# Antibody variants against a Micromonospora DUF4304 protein

The target is a DUF4304 domain-containing protein from Micromonospora: MGDVRATYRAMLRDDIAPALRALGFSSRYSLPDPESWALLGFQSSRFNTSESLTFTVNLCAVSRLVWESRRREQGHLPEKPSPRTFYGHFVWSCRLGHVMPVDKDVWWNLDEDAEAKGVASEVVAAISAYGLPSLRERL

The starting antibody Fv, with its heavy (H:) and light (L:) chains each numbered sequentially, is: VH: QVQLQESGPGLVKPSETLSLTCTVSGFSVSESSWHWVRQAPGKGLEWLGVITALGRPYYNTPFTSRLTISVDTSKNQFSLKLSSVTAADTAVYYCARRKHFAFAHWGQGTLVTVSS VL: EIVLTQSPDFQSVTPKEKVTITCRASQSYVYDVHWYQQKPDQSPKLLIKHISALESGIPSRFSGSGSGTDFTLTINSLEAEDAATYYCQQTFVYPLTFGQGTKLEIK

All structures and outcomes here are computed predictions, and none has been tested by experiment.

1. What comes of changing H:phenylalanine 101 to tryptophan and L:tyrosine 29 to aspartate? Predicted binding is much stronger than at the start, and both changes carry forward. In CDR-H3, H:Trp101 lies against the same target residues as the phenylalanine: Ala61, Val62, Ser63 and Arg138. In CDR-L1, L:Asp29 gives up most of the tyrosine's contact with the target's His89. The larger indole ring may fill its site more fully, though the paired changes share the credit.

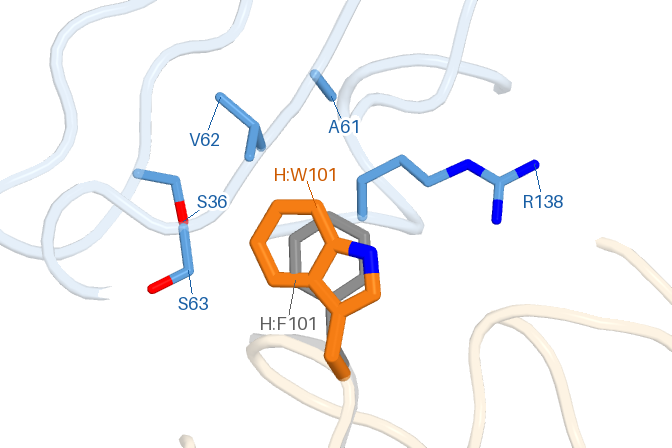
H:phenylalanine 101 to tryptophan, with the old side chain gray, the new one orange, and target residues Ser36, Ala61, Val62, Ser63 and Arg138 blue. In every panel, a dashed line is a polar contact in that particular model; the text counts only contacts that most of the models share.

2. How does this design respond to changing L:phenylalanine 92 to isoleucine? It is predicted to bind more strongly, so the isoleucine stays. In the preceding design, this CDR-L3 phenylalanine rests only on the target's Phe90, whereas L:Ile92 meets both His89 and Phe90. A compact, branched hydrocarbon may fit beside those rings more easily than another ring does.

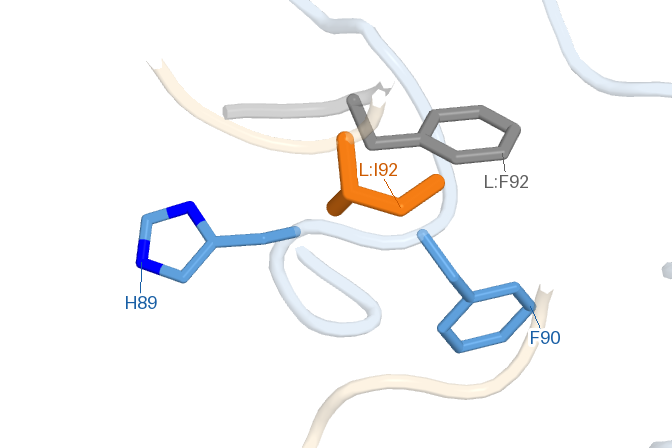
L:phenylalanine 92 to isoleucine, beside the target's His89 and Phe90.

3. What follows from changing H:tryptophan 101 to phenylalanine and L:tyrosine 31 to phenylalanine? Predicted binding is weaker than for the best design so far, and neither change is kept. H:Phe101 has the same neighbors as the tryptophan but offers less surface. In CDR-L1, L:Phe31 still leans on the target's Arg70 and Phe90, but without a hydroxyl it loses the hydrogen bond to Arg70. Either loss could account for the result.

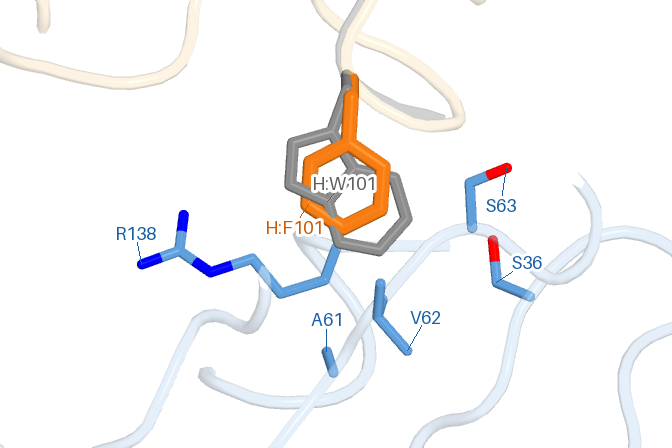
H:tryptophan 101 to phenylalanine, among the target's Ala61, Val62, Ser63 and Arg138.

4. What is the effect of changing H:serine 32 to proline and L:tyrosine 31 to aspartate? The pair makes predicted binding much weaker and is dropped. H:Pro32, in CDR-H1, makes fuller contact with the target's Glu137 than the serine does. L:Asp31 stays against the target's Phe90 and replaces the hydrogen bond to Arg70 with a salt bridge, but it also sits near Glu73. Repulsion between those acids, loss of the ring or proline's backbone constraint may outweigh the new contacts.

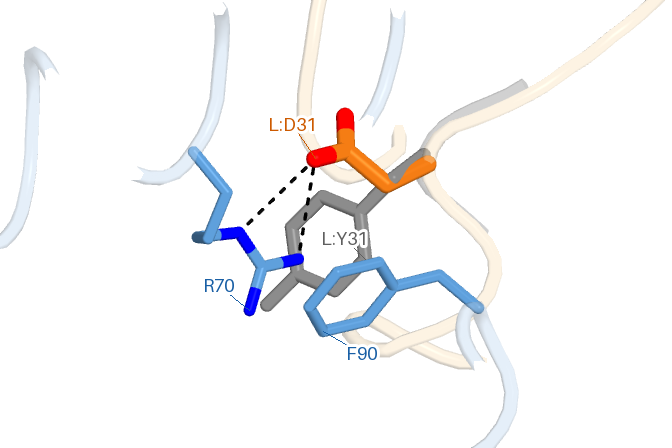
L:tyrosine 31 to aspartate, with the target's Arg70 and Phe90.

5. What does changing H:arginine 56 to phenylalanine do? Binding is predicted to be much weaker, so the arginine remains. From CDR-H2, H:Arg56 donates hydrogen bonds to the target's backbone at His98 and Met100, lies along Val99 and forms a salt bridge with Asp103. Phenylalanine merely grazes Val99, Met100 and Pro101. This single change suggests that the patch needs the charge and hydrogen bond donors that a plain ring lacks.

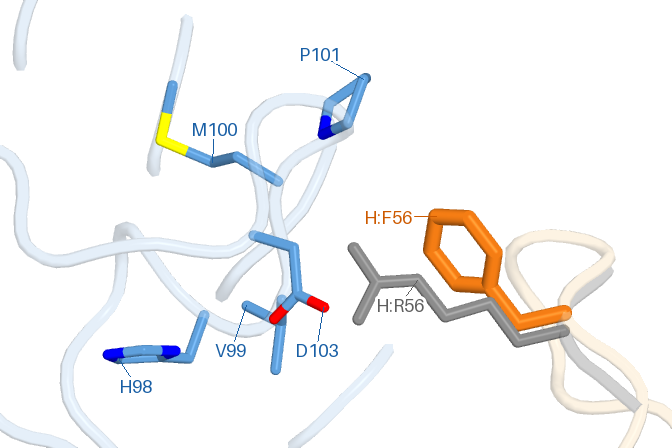
H:arginine 56 to phenylalanine, near the target's His98, Val99, Met100, Pro101 and Asp103.

6. How does changing L:histidine 50 to threonine turn out? It weakens predicted binding and is set aside. In CDR-L2, the histidine covers the target's Ser63, Leu65 and Val66, while the shorter threonine reaches only the last two. New polar contacts appear elsewhere, including a salt bridge from L:Asp29 to the target's Arg70, but they apparently do not make up for the missing ring.

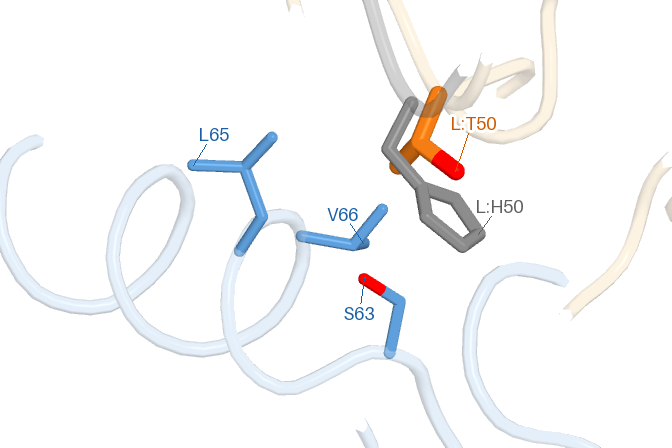
L:histidine 50 to threonine, alongside the target's Ser63, Leu65 and Val66.

7. What if the step changes H:arginine 98 to serine and L:aspartate 32 to glutamate? Predicted binding is far weaker, and both are discarded. Beforehand, H:Arg98 in CDR-H3 sits near the target's like-charged Arg138, and L:Asp32 in CDR-L1 touches its Val66. The variant cannot be placed reliably on the target, so there are no new contacts to explain the loss. Removing a likely repulsion is not enough in this combination.

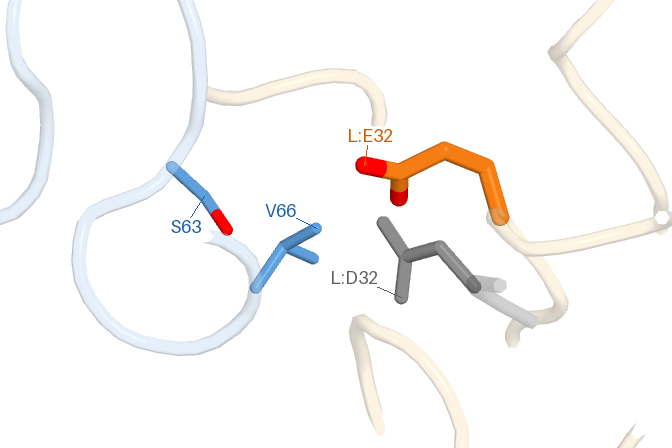
L:aspartate 32 to glutamate, with the target's Ser63 and Val66.

8. What happens on changing H:leucine 54 to isoleucine and H:arginine 98 to tyrosine? Predicted binding is stronger, making this the best design so far. H:Tyr98 settles against the target's Glu137 and Arg138, replacing a like charge with a neutral ring. In CDR-H2, H:Ile54 keeps the target's Val99 and Tyr130, while contact with Pro133 passes to H:Ala53. H:His100 also gains a backbone hydrogen bond with Arg138. Trading repulsion for packing is a plausible cause, although the tyrosine is not tested alone.

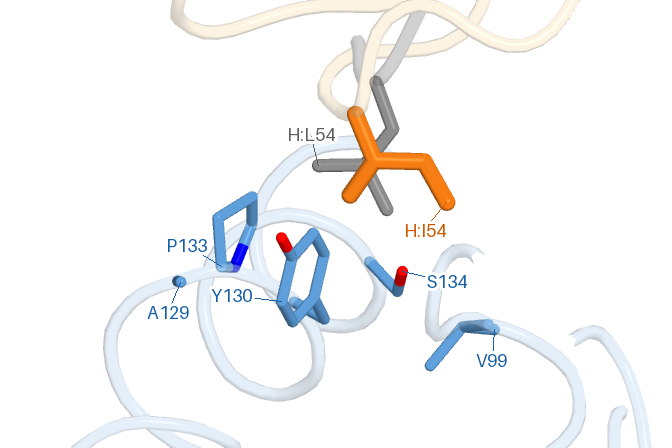
H:leucine 54 to isoleucine, near the target's Val99, Tyr130 and Pro133.

9. Where does changing H:arginine 56 to glutamine and H:histidine 100 to tyrosine lead? It leads to much weaker predicted binding, and neither change survives. H:His100, in CDR-H3, normally hydrogen bonds to the target's Asp33 and rests against Glu35 and Leu139. Tyrosine may be too long for that site, and neutral glutamine cannot reproduce the salt bridge from H:Arg56 to the target's Asp103. Both ideas remain inferences, since no dependable bound arrangement emerges.

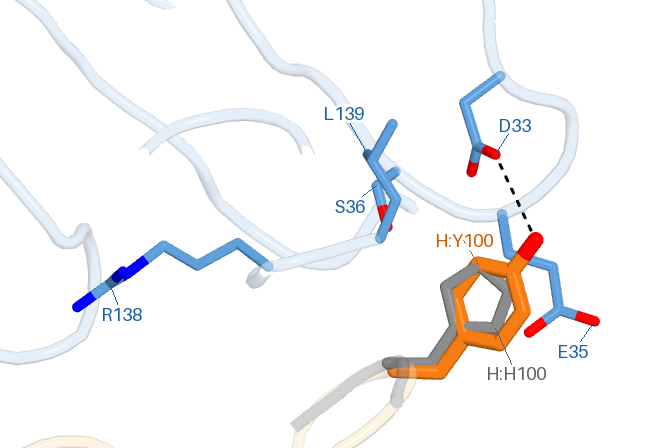
H:histidine 100 to tyrosine, with the target's Asp33, Glu35, Arg138 and Leu139.

10. What results from changing L:aspartate 29 to leucine and L:valine 93 to arginine? The variant is predicted to bind much more weakly and is left behind. L:Leu29 finds no consistent partner. In CDR-L3, L:Val93 sits against the target's His89, which the long, charged arginine only skims. Across the interface, H:Tyr98 loses the target's Glu137 and Arg138, and H:His100 loses its backbone bond, suggesting a shift in how the antibody sits.

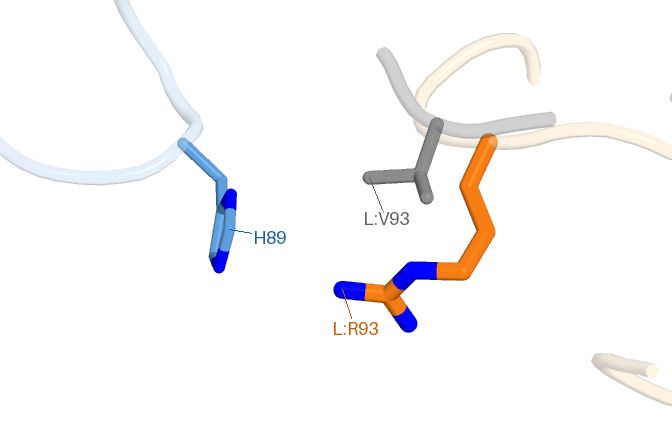
L:valine 93 to arginine, beside the target's His89.

11. How does the design fare on changing H:lysine 99 to aspartate and L:valine 30 to phenylalanine? Predicted binding is about the same, and the best design so far stands. In CDR-H3, H:Asp99 largely loses the lysine's contact with the target's Leu139. In CDR-L1, where valine hardly reaches the target's Phe90, L:Phe30 meets Arg70 and Phe90 and makes backbone hydrogen bonds with His89 and Phe90. The gains and losses may simply cancel.

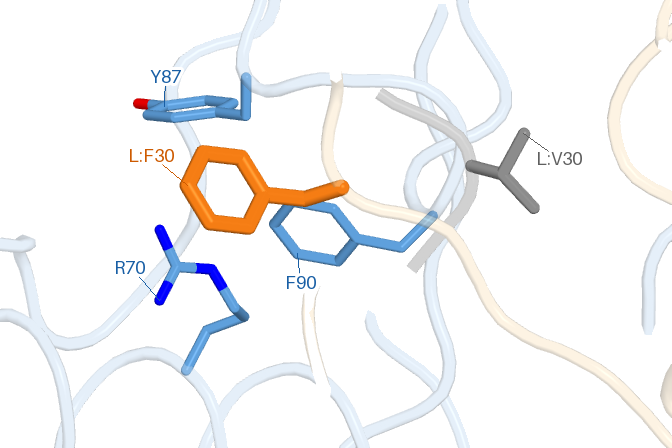
L:valine 30 to phenylalanine, near the target's Arg70, Tyr87 and Phe90, with the old binder overlaid on the new pose.

12. What about changing H:serine 33 to arginine and L:isoleucine 92 to threonine? Together they give weaker predicted binding and are not adopted. In CDR-H1, H:Arg33 turns a marginal contact with the target's Glu137 into a salt bridge, but brings positive charge near Arg138, and H:Tyr98 loses its own contact with Glu137. The smaller, more polar L:Thr92 keeps the target's His89 but loses Phe90. Either site could be responsible.

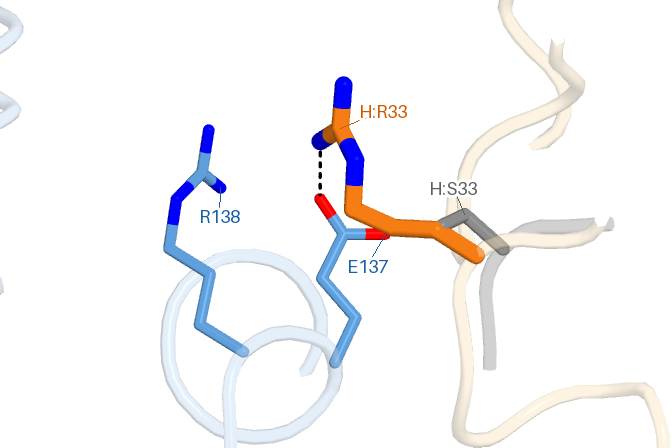
H:serine 33 to arginine, with the target's Glu137 and Arg138.

13. What is the outcome of changing H:tryptophan 101 to glutamate and L:alanine 53 to leucine? Predicted binding becomes far weaker, so both are rejected. In the best design so far, H:Trp101 lies among the target's Ser36, Ala61, Val62 and Arg138, while L:Ala53 in CDR-L2 just brushes Leu65. The variant yields no trustworthy complex. Swapping a broad ring for a charge in a partly nonpolar site is probably costly, though the leucine may contribute.

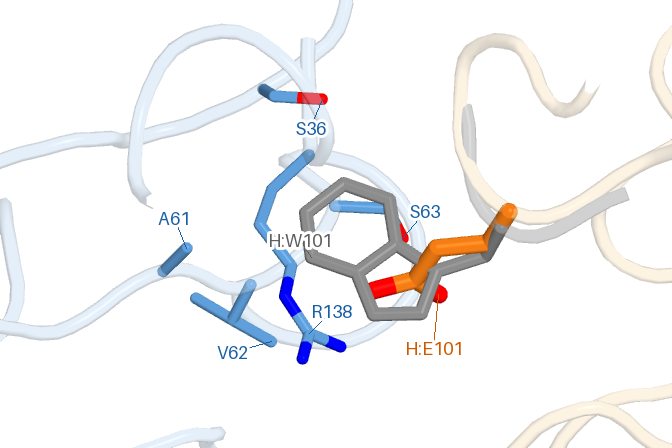
H:tryptophan 101 to glutamate, among the target's Ser36, Ala61, Val62 and Arg138.

14. What comes of changing H:isoleucine 54 to methionine and H:histidine 100 to phenylalanine? Much weaker binding is predicted, and the pair is dropped. The antibody's placement is too uncertain for new contacts to be read. Phenylalanine lacks the ring nitrogens that let histidine hydrogen bond to the target's Asp33, and flexible methionine may fit its Val99 and Tyr130 less snugly. With step 9, this hints that an aromatic ring alone cannot replace H:His100.

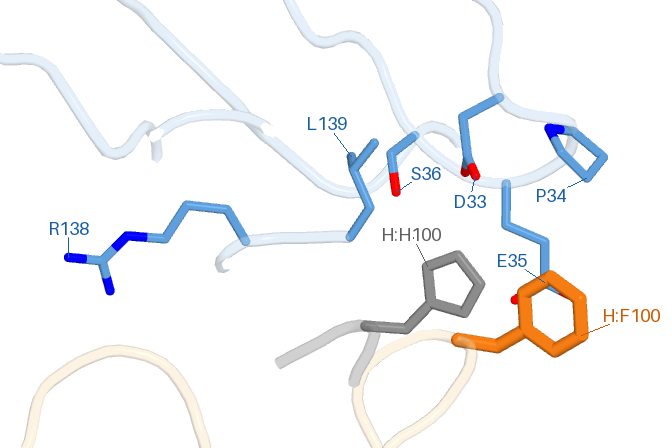
H:histidine 100 to phenylalanine, near the target's Asp33, Glu35, Arg138 and Leu139.

15. What does changing H:alanine 53 to leucine do? It makes predicted binding much weaker, and alanine is retained. This CDR-H2 alanine nestles against the target's Pro133 and Glu137, with a backbone hydrogen bond to the latter. Leucine also reaches Arg136, but that bond disappears, as does the backbone bond between H:His100 and the target's Arg138. The added bulk seems to prevent the close approach these bonds require.

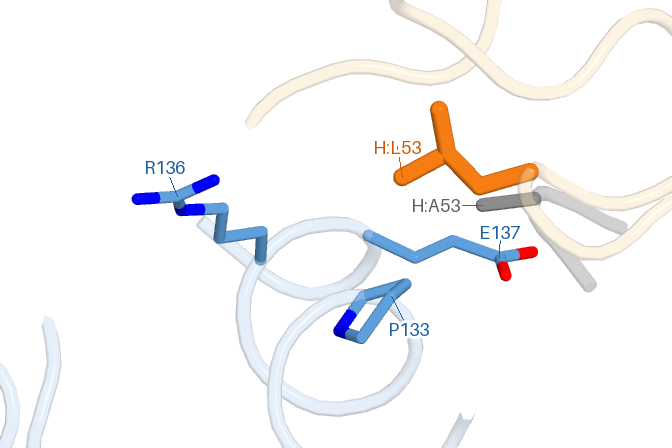
H:alanine 53 to leucine, beside the target's Pro133, Arg136 and Glu137.

16. How does changing H:serine 33 to histidine play out? Predicted binding is far weaker, so serine stays. H:Ser33 makes only glancing contact with the target's Glu137, and the variant has no reliable bound position, so contacts do not explain the loss. One possibility is that a rigid ring crowds the neighboring binding loops where a small side chain fits.

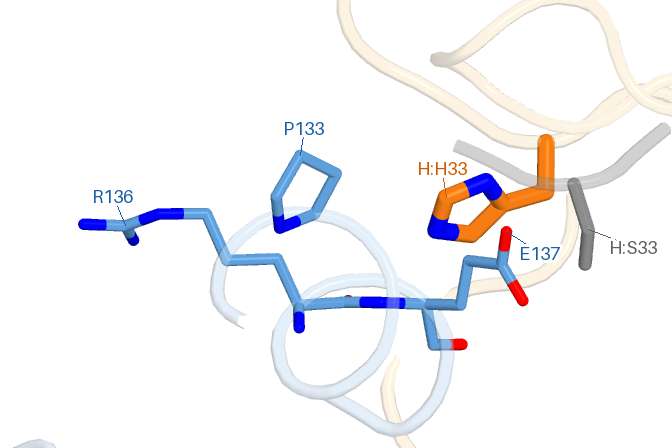
H:serine 33 to histidine, with the target's Pro133, Arg136 and Glu137.

17. What follows from changing H:serine 33 to asparagine and L:serine 52 to isoleucine? Binding is predicted to be much weaker, and neither is kept. H:Asn33 engages the target's Glu137 as little as serine does, while L:Ile52 in CDR-L2 gains firmer contact with Leu65. Meanwhile H:Ala53 loses the target's Pro133 and its bond to Glu137, and H:Ile54 loses Val99. The asparagine may unsettle CDR-H2, though its effect cannot be separated from the isoleucine's.

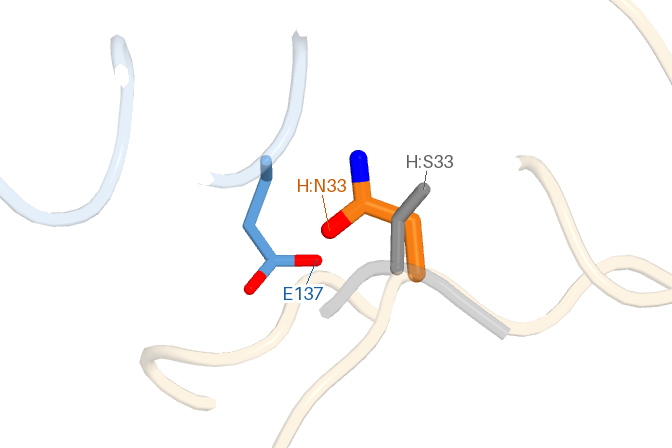
H:serine 33 to asparagine, beside the target's Glu137.

The best design overall comes from step 8, and its predicted binding is much stronger than the start's. It carries H:Ile54, H:Tyr98, H:Trp101, L:Asp29 and L:Ile92: VH: QVQLQESGPGLVKPSETLSLTCTVSGFSVSESSWHWVRQAPGKGLEWLGVITAIGRPYYNTPFTSRLTISVDTSKNQFSLKLSSVTAADTAVYYCARYKHWAFAHWGQGTLVTVSS VL: EIVLTQSPDFQSVTPKEKVTITCRASQSDVYDVHWYQQKPDQSPKLLIKHISALESGIPSRFSGSGSGTDFTLTINSLEAEDAATYYCQQTIVYPLTFGQGTKLEIK

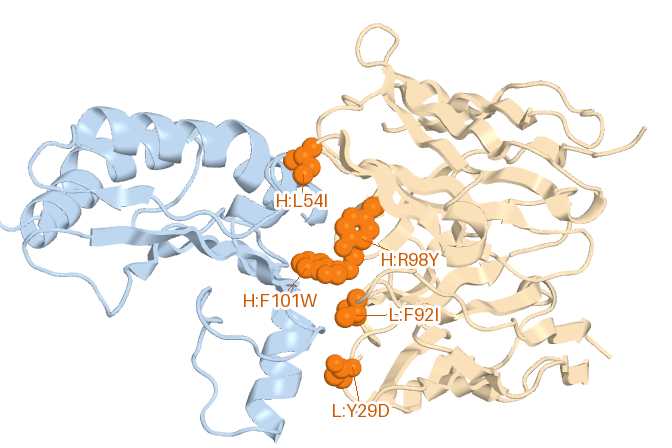
The whole final complex, with the target pale blue, the binder pale orange and side chains that differ from the start as orange spheres.

The predictions favor a CDR-H3 with a broad ring, H:Trp101, against the target's Ala61, Val62 and Arg138, a neutral ring, H:Tyr98, beside Glu137 and Arg138, and a hydrogen bonding ring, H:His100, facing Asp33. These preferences come from paired changes, as do those for branched H:Ile54 and L:Val93 and the hydroxyl-bearing L:Tyr31. Single changes give firmer support to positive H:Arg56 at the target's Asp103, small H:Ala53 and H:Ser33 near Glu137, the L:His50 ring over Ser63 and Val66, and hydrophobic L:Ile92 against His89 and Phe90.

The predictions disfavor enlarging H:Ser33 or H:Ala53, removing side chains that supply established hydrogen bonds, and adding a salt bridge that also brings like charges together. Extra contacts at one position seem worth little when the rest of the interface gives up its fit to make them.